Biochemist: The target is a DUF4296 domain-containing protein from Bacteroidota, possibly just one domain of it.

Target sequence: MITFLALTGGCISEKSEDKQITANDSLISLMVDIHLTEARLMQIRARGDNADTFAERLYDSLFEYHNCTRSSYELKLKALTANPEEYIQTYDSVIARIEQLKK

Starting minibinder: DEEEEEDEALRRFFREAFPELRRLAGNRRDFMRFLREFTRELSELEEEAEEEDEDDEERRRRVRRLKEAFREMIEAFISFYIGQKAADVLN

In silico complex, binder last:
């Protein structure tokens, strides 16, 4: 993992050789954190608070923690949606992980 | 025009699908089965459009718009389900 990420990770500005984007652990972990963050932002907005500036900083920290960029993630996600079965399977894994966190 | 009527029909379809989606939100297995069946319908539409009329550029554009609408709908369904589960974790 580290060897591949060192070649294609967020530190390198040209991530044209991202590992084939399929349902893998690093992408699934990122998607879990993104959706948890989105849910937290929804709760903040539902209370009537302003979450917009907060959201930007949260996403910046999130992508930094995962050693990738927003554009790199969006590219991976776009490639994933080109195959609906793979897309659905990936989200099944994301949901399963989120449900495990309830424990 | 025709494009506007198609968009309205898709919006109506979304409205009718959400009650059924809400019913499935409590069971991941049933929800995923629903999504796979829905995706299979989309693939069949793509195959029919490809077989019948490869030369009609207007039809190809219509099929592309339909595919994008289905994809957006699938994403909305997934986002709705995940949002509920993530909120449960945060409680």
């Amino acid at each position: 993992m580290i060897t591949f990420l060192a070649l294609t990770g967020g530190c390198i500005s040209e991530k044209s050789e991202d590992k084939q984007i399929t349902a893998n652990d690093s992408l699934i972990s990122l998607m879990v954190d993104i959706h948890l963050t989105e849910a937290r932002l929804m709760q903040i907005r539902a209370r009537g608070d302003n979450a917009d500036t907060f959201a930007e900083r949260l996403y910046d920290s999130l992508f930094e923690y995962h050693n990738c960029t927003r554009s790199s993630y969006e590219l991976k996600l776009k490639a994933l949606t080109a195959n609906p079965e793979e897309y659905i399977q990936t989200y099944d894994s994301v949901i399963a992980r989120i449900e495990q966190l309830k424990k | 025009d025709e494009e506007e009527e198609e968009d309205e029909a898709l919006r109506r379809f979304f409205r009718e699908a959400f009650p059924e989606l809400r019913r499935l939100a409590g069971n991941r297995r049933d929800f995923m089965r629903f999504l796979r069946e829905f995706t299979r319908e989309l693939s069949e539409l793509e195959e029919e459009a490809e077989e019948e009329d490869e030369d009609d550029e207007e039809r190809r554009r219509r099929v592309r718009r339909l595919k994008e609408a289905f994809r957006e709908m699938i994403e909305a369904f997934i986002s709705f389900y995940i949002g509920q589960k993530a909120a449960d974790v945060l409680n």

Structural biologist: All the structures and binding effects here are computed, and would need experiments to confirm them.

Biochemist: The first round mutates binder Arg28 to Pro, Met32 to Ile and Ala86 to Thr. Arg28 forms salt bridges with target Asp92 and Glu99, Met32 touches target Asp92, and Ala86 meets target Leu36. Is this harmful or helpful?

Structural biologist: Harmful, the predictions say, and no reliable pose emerges. Proline cannot form salt bridges and may distort the binder's second helix, though the mutations aren't separated. The starting design remains our template, the best so far.

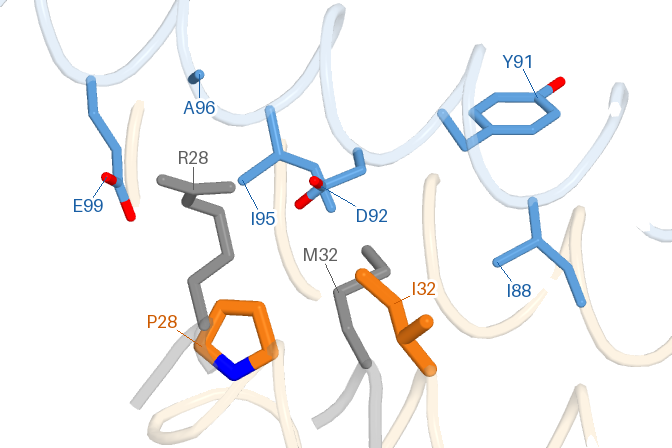
Arg28 to Pro and Met32 to Ile near target Asp92 and Glu99, with old side chains gray, new ones orange and target residues blue. These views use one predicted model apiece and draw its polar contacts as dashes; the text counts only contacts that most of the models share.

Biochemist: Next come Phe31 to Asn and Met32 to Leu, in the second helix. Phe31 grazes target Ile95, and Met32 lies against target Asp92. How does affinity change?

Structural biologist: It probably falls, so the template stays. The binder's placement is uncertain, but polar asparagine may be a poor substitute for a ring that could support the helix bundle.

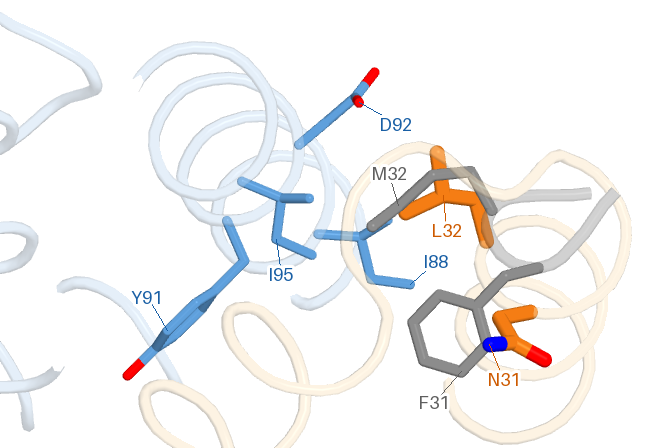
Phe31 to Asn and Met32 to Leu, overlaid on the template's pose near target Asp92 and Ile95.

Biochemist: In the third helix, Ile78 contacts target Tyr87 and Tyr91, Tyr81 contacts target Ile95, and Leu90 contacts target Ala39, Arg40 and Gln43. Do Ile78 to Arg, Tyr81 to Arg and Leu90 to Ile improve affinity?

Structural biologist: No, predicted affinity drops sharply, with no dependable pose. The arginines would push charge into a largely hydrophobic patch, which is probably costly. None is kept.

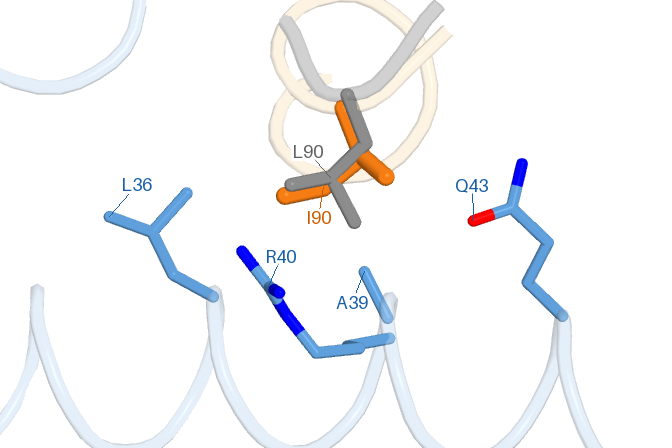
Leu90 to Ile beside target Ala39, Arg40 and Gln43.

Biochemist: Lys85, also in the third helix, only brushes target Ile98 and Glu99. Is Lys85 to Leu harmful or helpful?

Structural biologist: Helpful in the model, and this becomes the template. Leucine settles against both residues, probably burying hydrophobic surface better than lysine. That apparently outweighs losses elsewhere, including binder Arg36's salt bridge to target Asp92.

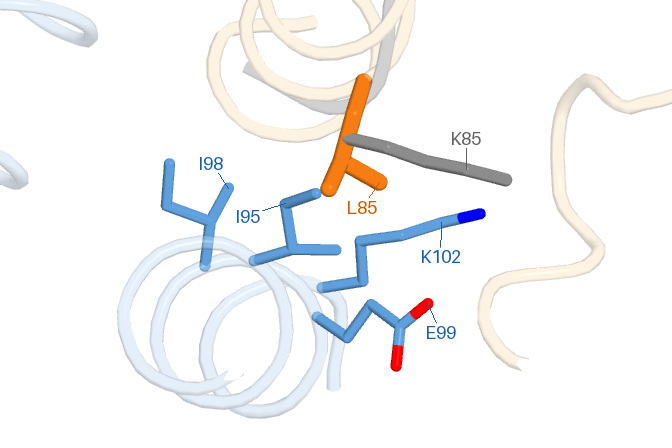
Lys85 to Leu beside target Ile98 and Glu99.

Biochemist: What do Ile78 to Glu and Val89 to Ile do to affinity? Ile78 rests on the target's tyrosines, and Val89 on target Ile98, Leu101 and Lys102.

Structural biologist: They probably lower it greatly, and both are dropped. There is no trustworthy pose, but burying a carboxylate against aromatic rings seems a likelier problem than slightly enlarging the valine.

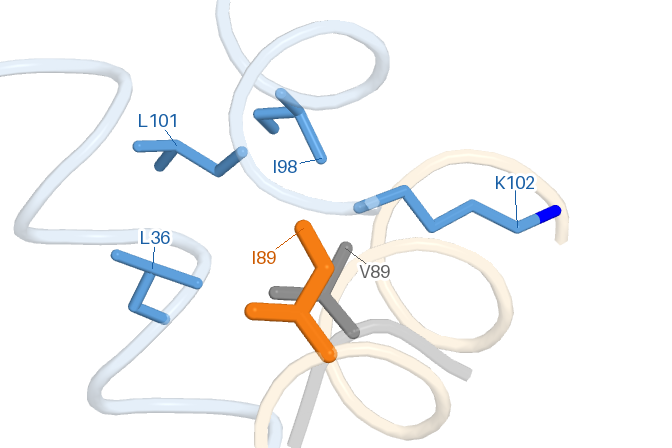
Val89 to Ile near target Ile98, Leu101 and Lys102.

Biochemist: Take Ile78 to Met, at those same tyrosines, with Ala87 to Arg, where the alanine scarcely reaches target Gln43. Does affinity improve?

Structural biologist: No, it is predicted to drop, leaving the template unchanged. Arg87 reaches target Ala39 and Met42, but Met78 keeps only target Tyr91. Losing target Tyr87 may cost more than the arginine adds.

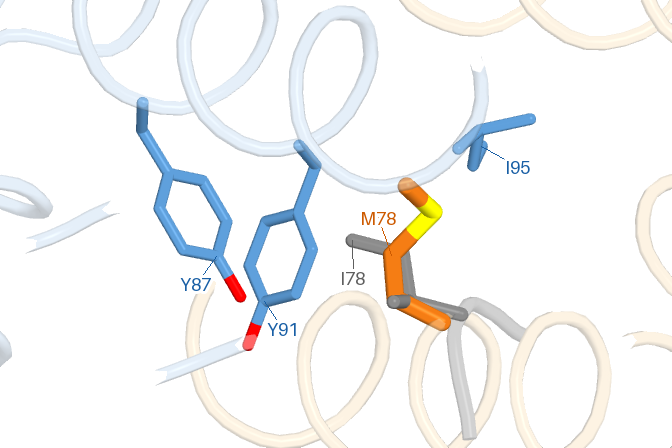
Ile78 to Met beside target Tyr87 and Tyr91.

Biochemist: Now Ser43 to Gln and Ala87 to Gln. Binder Ser43 has no lasting target contact, and Ala87 skims target Gln43. Harmful or helpful?

Structural biologist: Helpful, by prediction, so both join the template. Gln87 hydrogen-bonds to target Gln43 and the backbone of target Ala39, while binder Gln43 still lacks a steady partner. An amide long enough to reach those polar groups plausibly explains the gain, though it isn't tested alone.

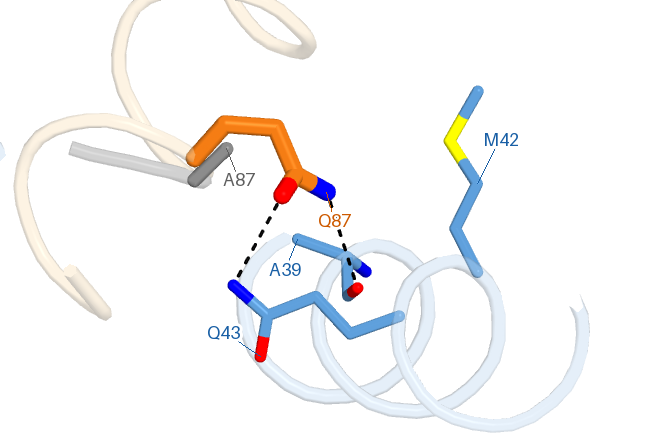
Ala87 to Gln near target Ala39, Met42 and Gln43.

Biochemist: Phe31 now leans on target Ile95, Arg36 on target Ile88, and Leu90 on target Ala39, Arg40 and Gln43. How do Phe31 to Ser, Arg36 to Phe and Leu90 to Ala affect affinity?

Structural biologist: They probably reduce it severely, and the template stands. No convincing pose forms. Shrinking Phe31 and Leu90 would strip hydrophobic bulk from both contacting helices, though Phe36 may contribute.

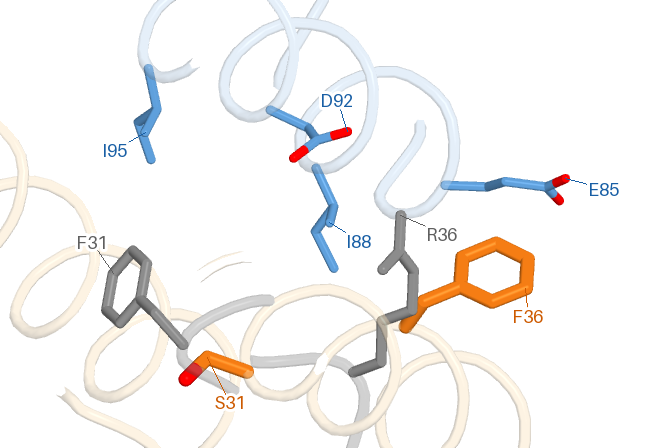
Arg36 to Phe and Phe31 to Ser near target Ile88, Asp92 and Ile95.

Biochemist: Does Ile78 to Val alone, against target Tyr87 and Tyr91, improve affinity?

Structural biologist: No, computed affinity falls, so isoleucine stays. Valine holds target Tyr91 but loses target Tyr87, as does binder Glu75. Isoleucine's extra carbon seems to help span both rings, and the longer methionine missed one too, so shape probably matters.

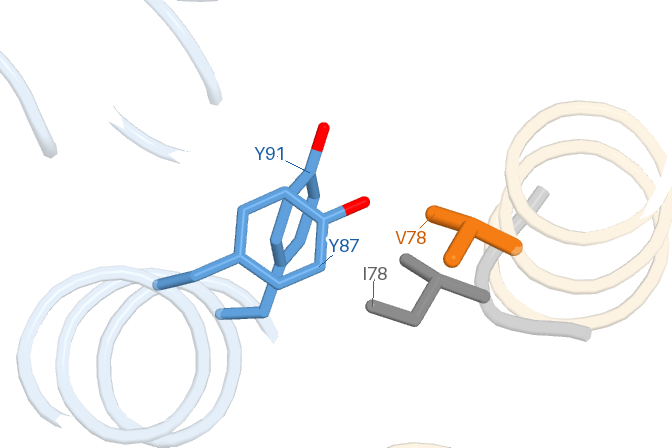
Ile78 to Val beside target Tyr87 and Tyr91.

Biochemist: Suppose Ile78 to Val comes with Met32 to Ile, where methionine now touches target Ile88 and Asp92. Harmful or helpful?

Structural biologist: Very harmful in the prediction, more than valine alone, and neither is kept. Val78 again misses target Tyr87, while Ile32 keeps methionine's partners. The contacts don't explain the extra loss; perhaps branching near the backbone suits this helix poorly.

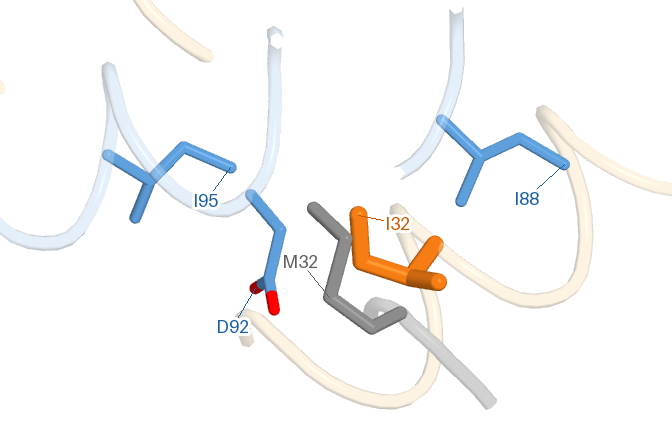
Met32 to Ile near target Ile88, Asp92 and Ile95.

Biochemist: How does affinity respond to Ile78 to Thr, at the target's tyrosines, plus Val89 to Phe, at target Ile98, Leu101 and Lys102?

Structural biologist: It probably plunges, with no credible pose, so we keep the template. Threonine is shorter and more polar than isoleucine, and phenylalanine may crowd valine's site. Either could be responsible.

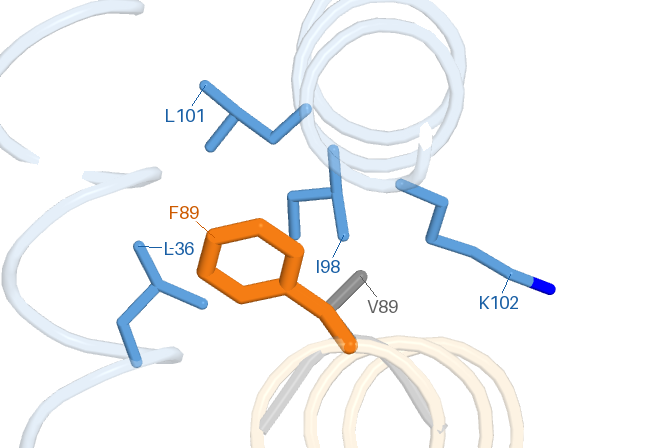
Val89 to Phe near target Ile98, Leu101 and Lys102.

Biochemist: Phe31 covers target Ile95, and Leu35 covers target Ile88. Do Phe31 to Glu and Leu35 to Glu improve affinity?

Structural biologist: No, the model gives a large drop and cannot place the binder reliably. The glutamates would face hydrophobic residues near acidic target Asp92, probably adding repulsion to lost packing. Both are discarded.

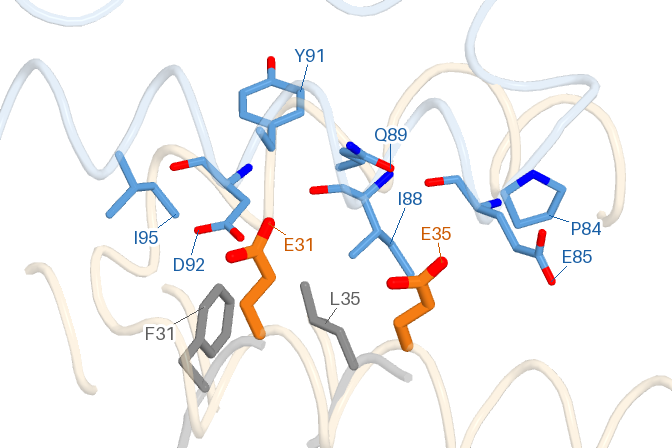
Phe31 to Glu and Leu35 to Glu, overlaid on the template's pose near target Ile88, Asp92 and Ile95.

Biochemist: Besides its salt bridges to target Asp92 and Glu99, Arg28 lies along target Ile95 and Ala96. Is Arg28 to Tyr harmful or helpful?

Structural biologist: Strongly harmful, as modelled, so arginine stays. Tyrosine retains only target Ile95, and binder Phe31 loses its contact there. A neutral ring apparently cannot replace a positive charge between two acidic residues.

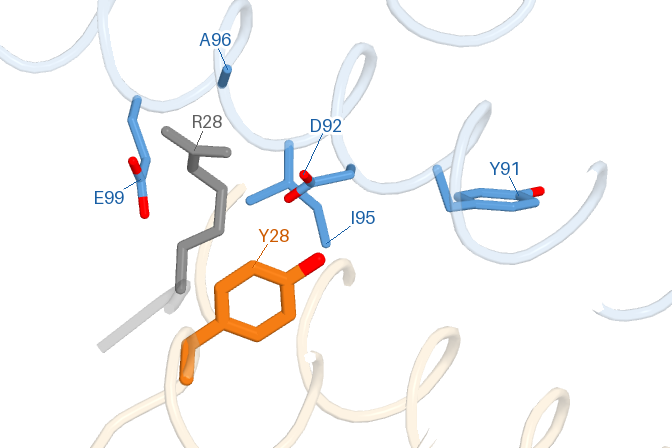
Arg28 to Tyr near target Asp92, Ile95 and Glu99.

Biochemist: Next are Asp30 to Gly, Tyr81 to Phe and Ala86 to Thr. Asp30 has no steady target partner, Tyr81 touches target Ile95, and Ala86 just grazes target His35, Leu36 and Ala39. What happens to affinity?

Structural biologist: It probably rises, and all three enter the template. Gly30 stays out of contact, Phe81 keeps target Ile95, and Thr86 nestles against target His35, Leu36 and Ile98. Threonine may fill space that alanine leaves empty, though credit can't be assigned. Its first-round setback may therefore reflect the accompanying mutations.

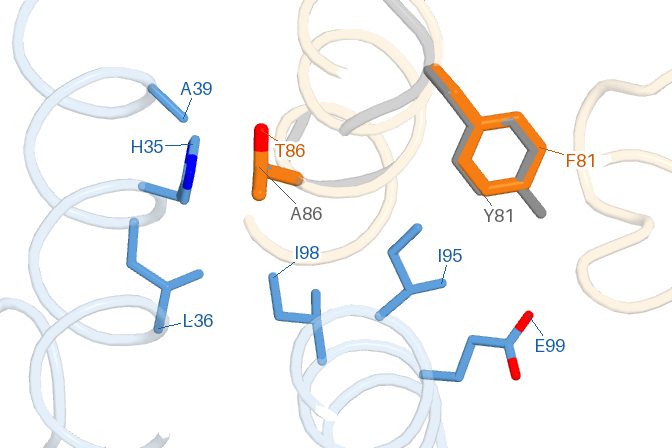
Ala86 to Thr and Tyr81 to Phe near target His35, Leu36, Ile95 and Ile98.

Biochemist: Ile82 sits among target His35, Tyr91 and Ile95, and Asp88 rests on target Lys102. Do Ile82 to Ala and Asp88 to Ser improve affinity?

Structural biologist: No, predicted affinity falls steeply, and the template holds. Ala82 hardly reaches target His35, Ser88 hardly reaches target Lys102, and binder Thr86 loses target His35 and Ile98. Alanine probably leaves a cavity, while serine removes a complementary charge.

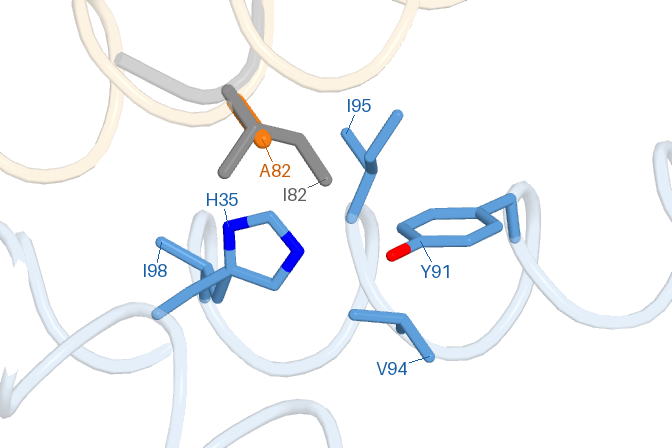
Ile82 to Ala among target His35, Tyr91 and Ile95.

Biochemist: Leu35 meets target Ile88, and Phe81 meets target Ile95. Are Leu35 to Met and Phe81 to Ile harmful or helpful?

Structural biologist: Decidedly harmful in the model, so neither stays. Met35 only brushes target Ile88. Ile81 still touches target Ile95, but binder Phe31 no longer does, and binder Arg36 loses a hydrogen bond to target Gln89. Hydrophobicity without the same shape seems insufficient.

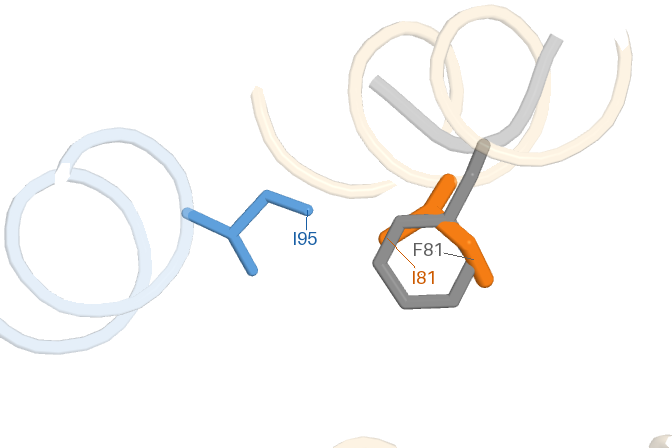
Phe81 to Ile beside target Ile95.

Biochemist: How do Arg28 to Tyr, Met32 to Phe and Ile74 to Met change affinity? Arg28 bridges target Asp92 and Glu99, Met32 touches target Asp92, and Ile74 touches target Tyr87.

Structural biologist: They probably lower it a great deal, and none is kept. Phe32 adds target Ile88, Tyr91 and Ile95, and Met74 adds target Pro84 and Ile88. But Tyr28 again forfeits the salt bridges, and the broader packing apparently doesn't compensate.

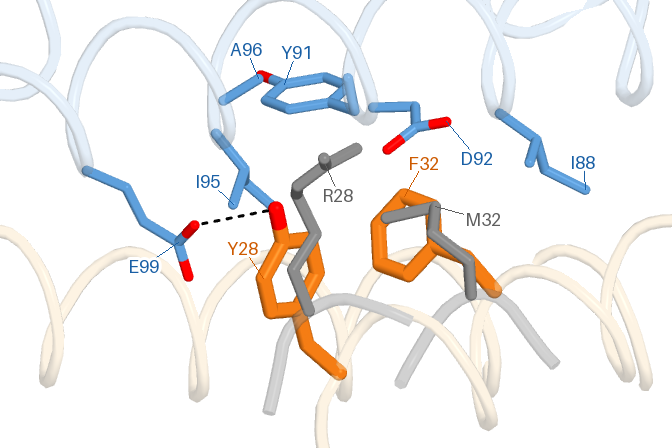
Arg28 to Tyr and Met32 to Phe near target Ile88, Asp92, Ile95 and Glu99.

Biochemist: Thr39, in the second helix, skims target Pro84 and Ile88. Arg71, in the third, skims target Thr81 and Ala82. Do Thr39 to Asn and Arg71 to Gln improve affinity?

Structural biologist: Yes, predicted affinity improves, and both are carried forward. Asn39 fits against target Ile88, and Gln71 against target Thr81. Binder Gln43 now hydrogen-bonds to target Glu85, and binder Ile74 reaches target Ile88. Neutral amides may let this edge sit closer, though their contributions aren't separated.

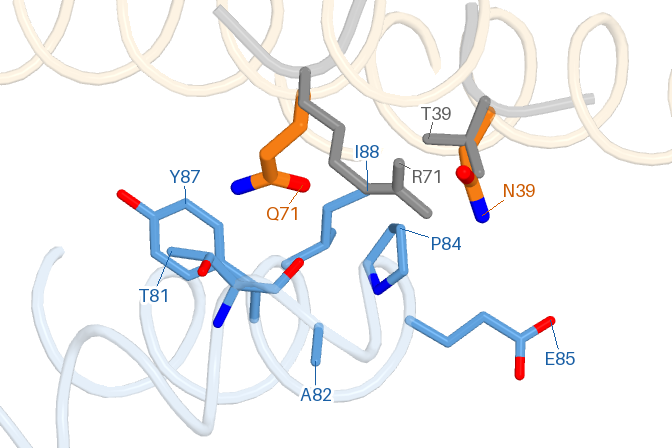
Thr39 to Asn and Arg71 to Gln near target Thr81, Pro84 and Ile88.

Biochemist: Which design comes out best overall?

Structural biologist: That last one, which is predicted to bind far better than the start, with a confidently modelled interface. It carries Asp30 to Gly, Thr39 to Asn, Ser43 to Gln, Arg71 to Gln, Tyr81 to Phe, Lys85 to Leu, Ala86 to Thr and Ala87 to Gln.

Final sequence: DEEEEEDEALRRFFREAFPELRRLAGNRRGFMRFLREFNRELQELEEEAEEEDEDDEERRRRVRRLKEAFQEMIEAFISFFIGQLTQDVLN

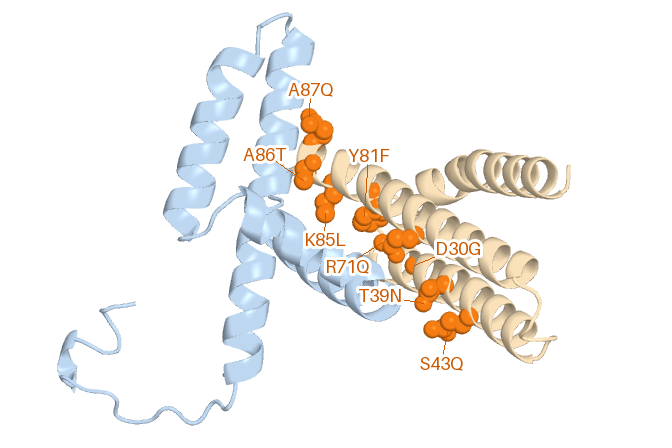
The final complex, with the target pale blue, the binder pale orange and side chains that differ from the start as orange spheres.

Biochemist: So what does this target want from a binder?

Structural biologist: The predictions favor two helices presenting a closely fitted hydrophobic face. Binder Ile78 spans target Tyr87 and Tyr91, Leu35 covers target Ile88, and Phe31, Phe81 and Ile82 gather around target Ile95. Further along, binder Leu85, Thr86 and Val89 meet target Ile98, while Leu90 lies by target Ala39 and Arg40.

Around that face, they favor a positive Arg28 on the binder between target Asp92 and Glu99, and neutral amides at binder positions 39, 43, 71 and 87. They disfavor losing that arginine, putting charges into the hydrophobic face, and shrinking or reshaping its snug residues, especially Ile78. The evidence is clearest at binder positions 28, 78 and 85, each mutated alone; the rest is inferred from combinations.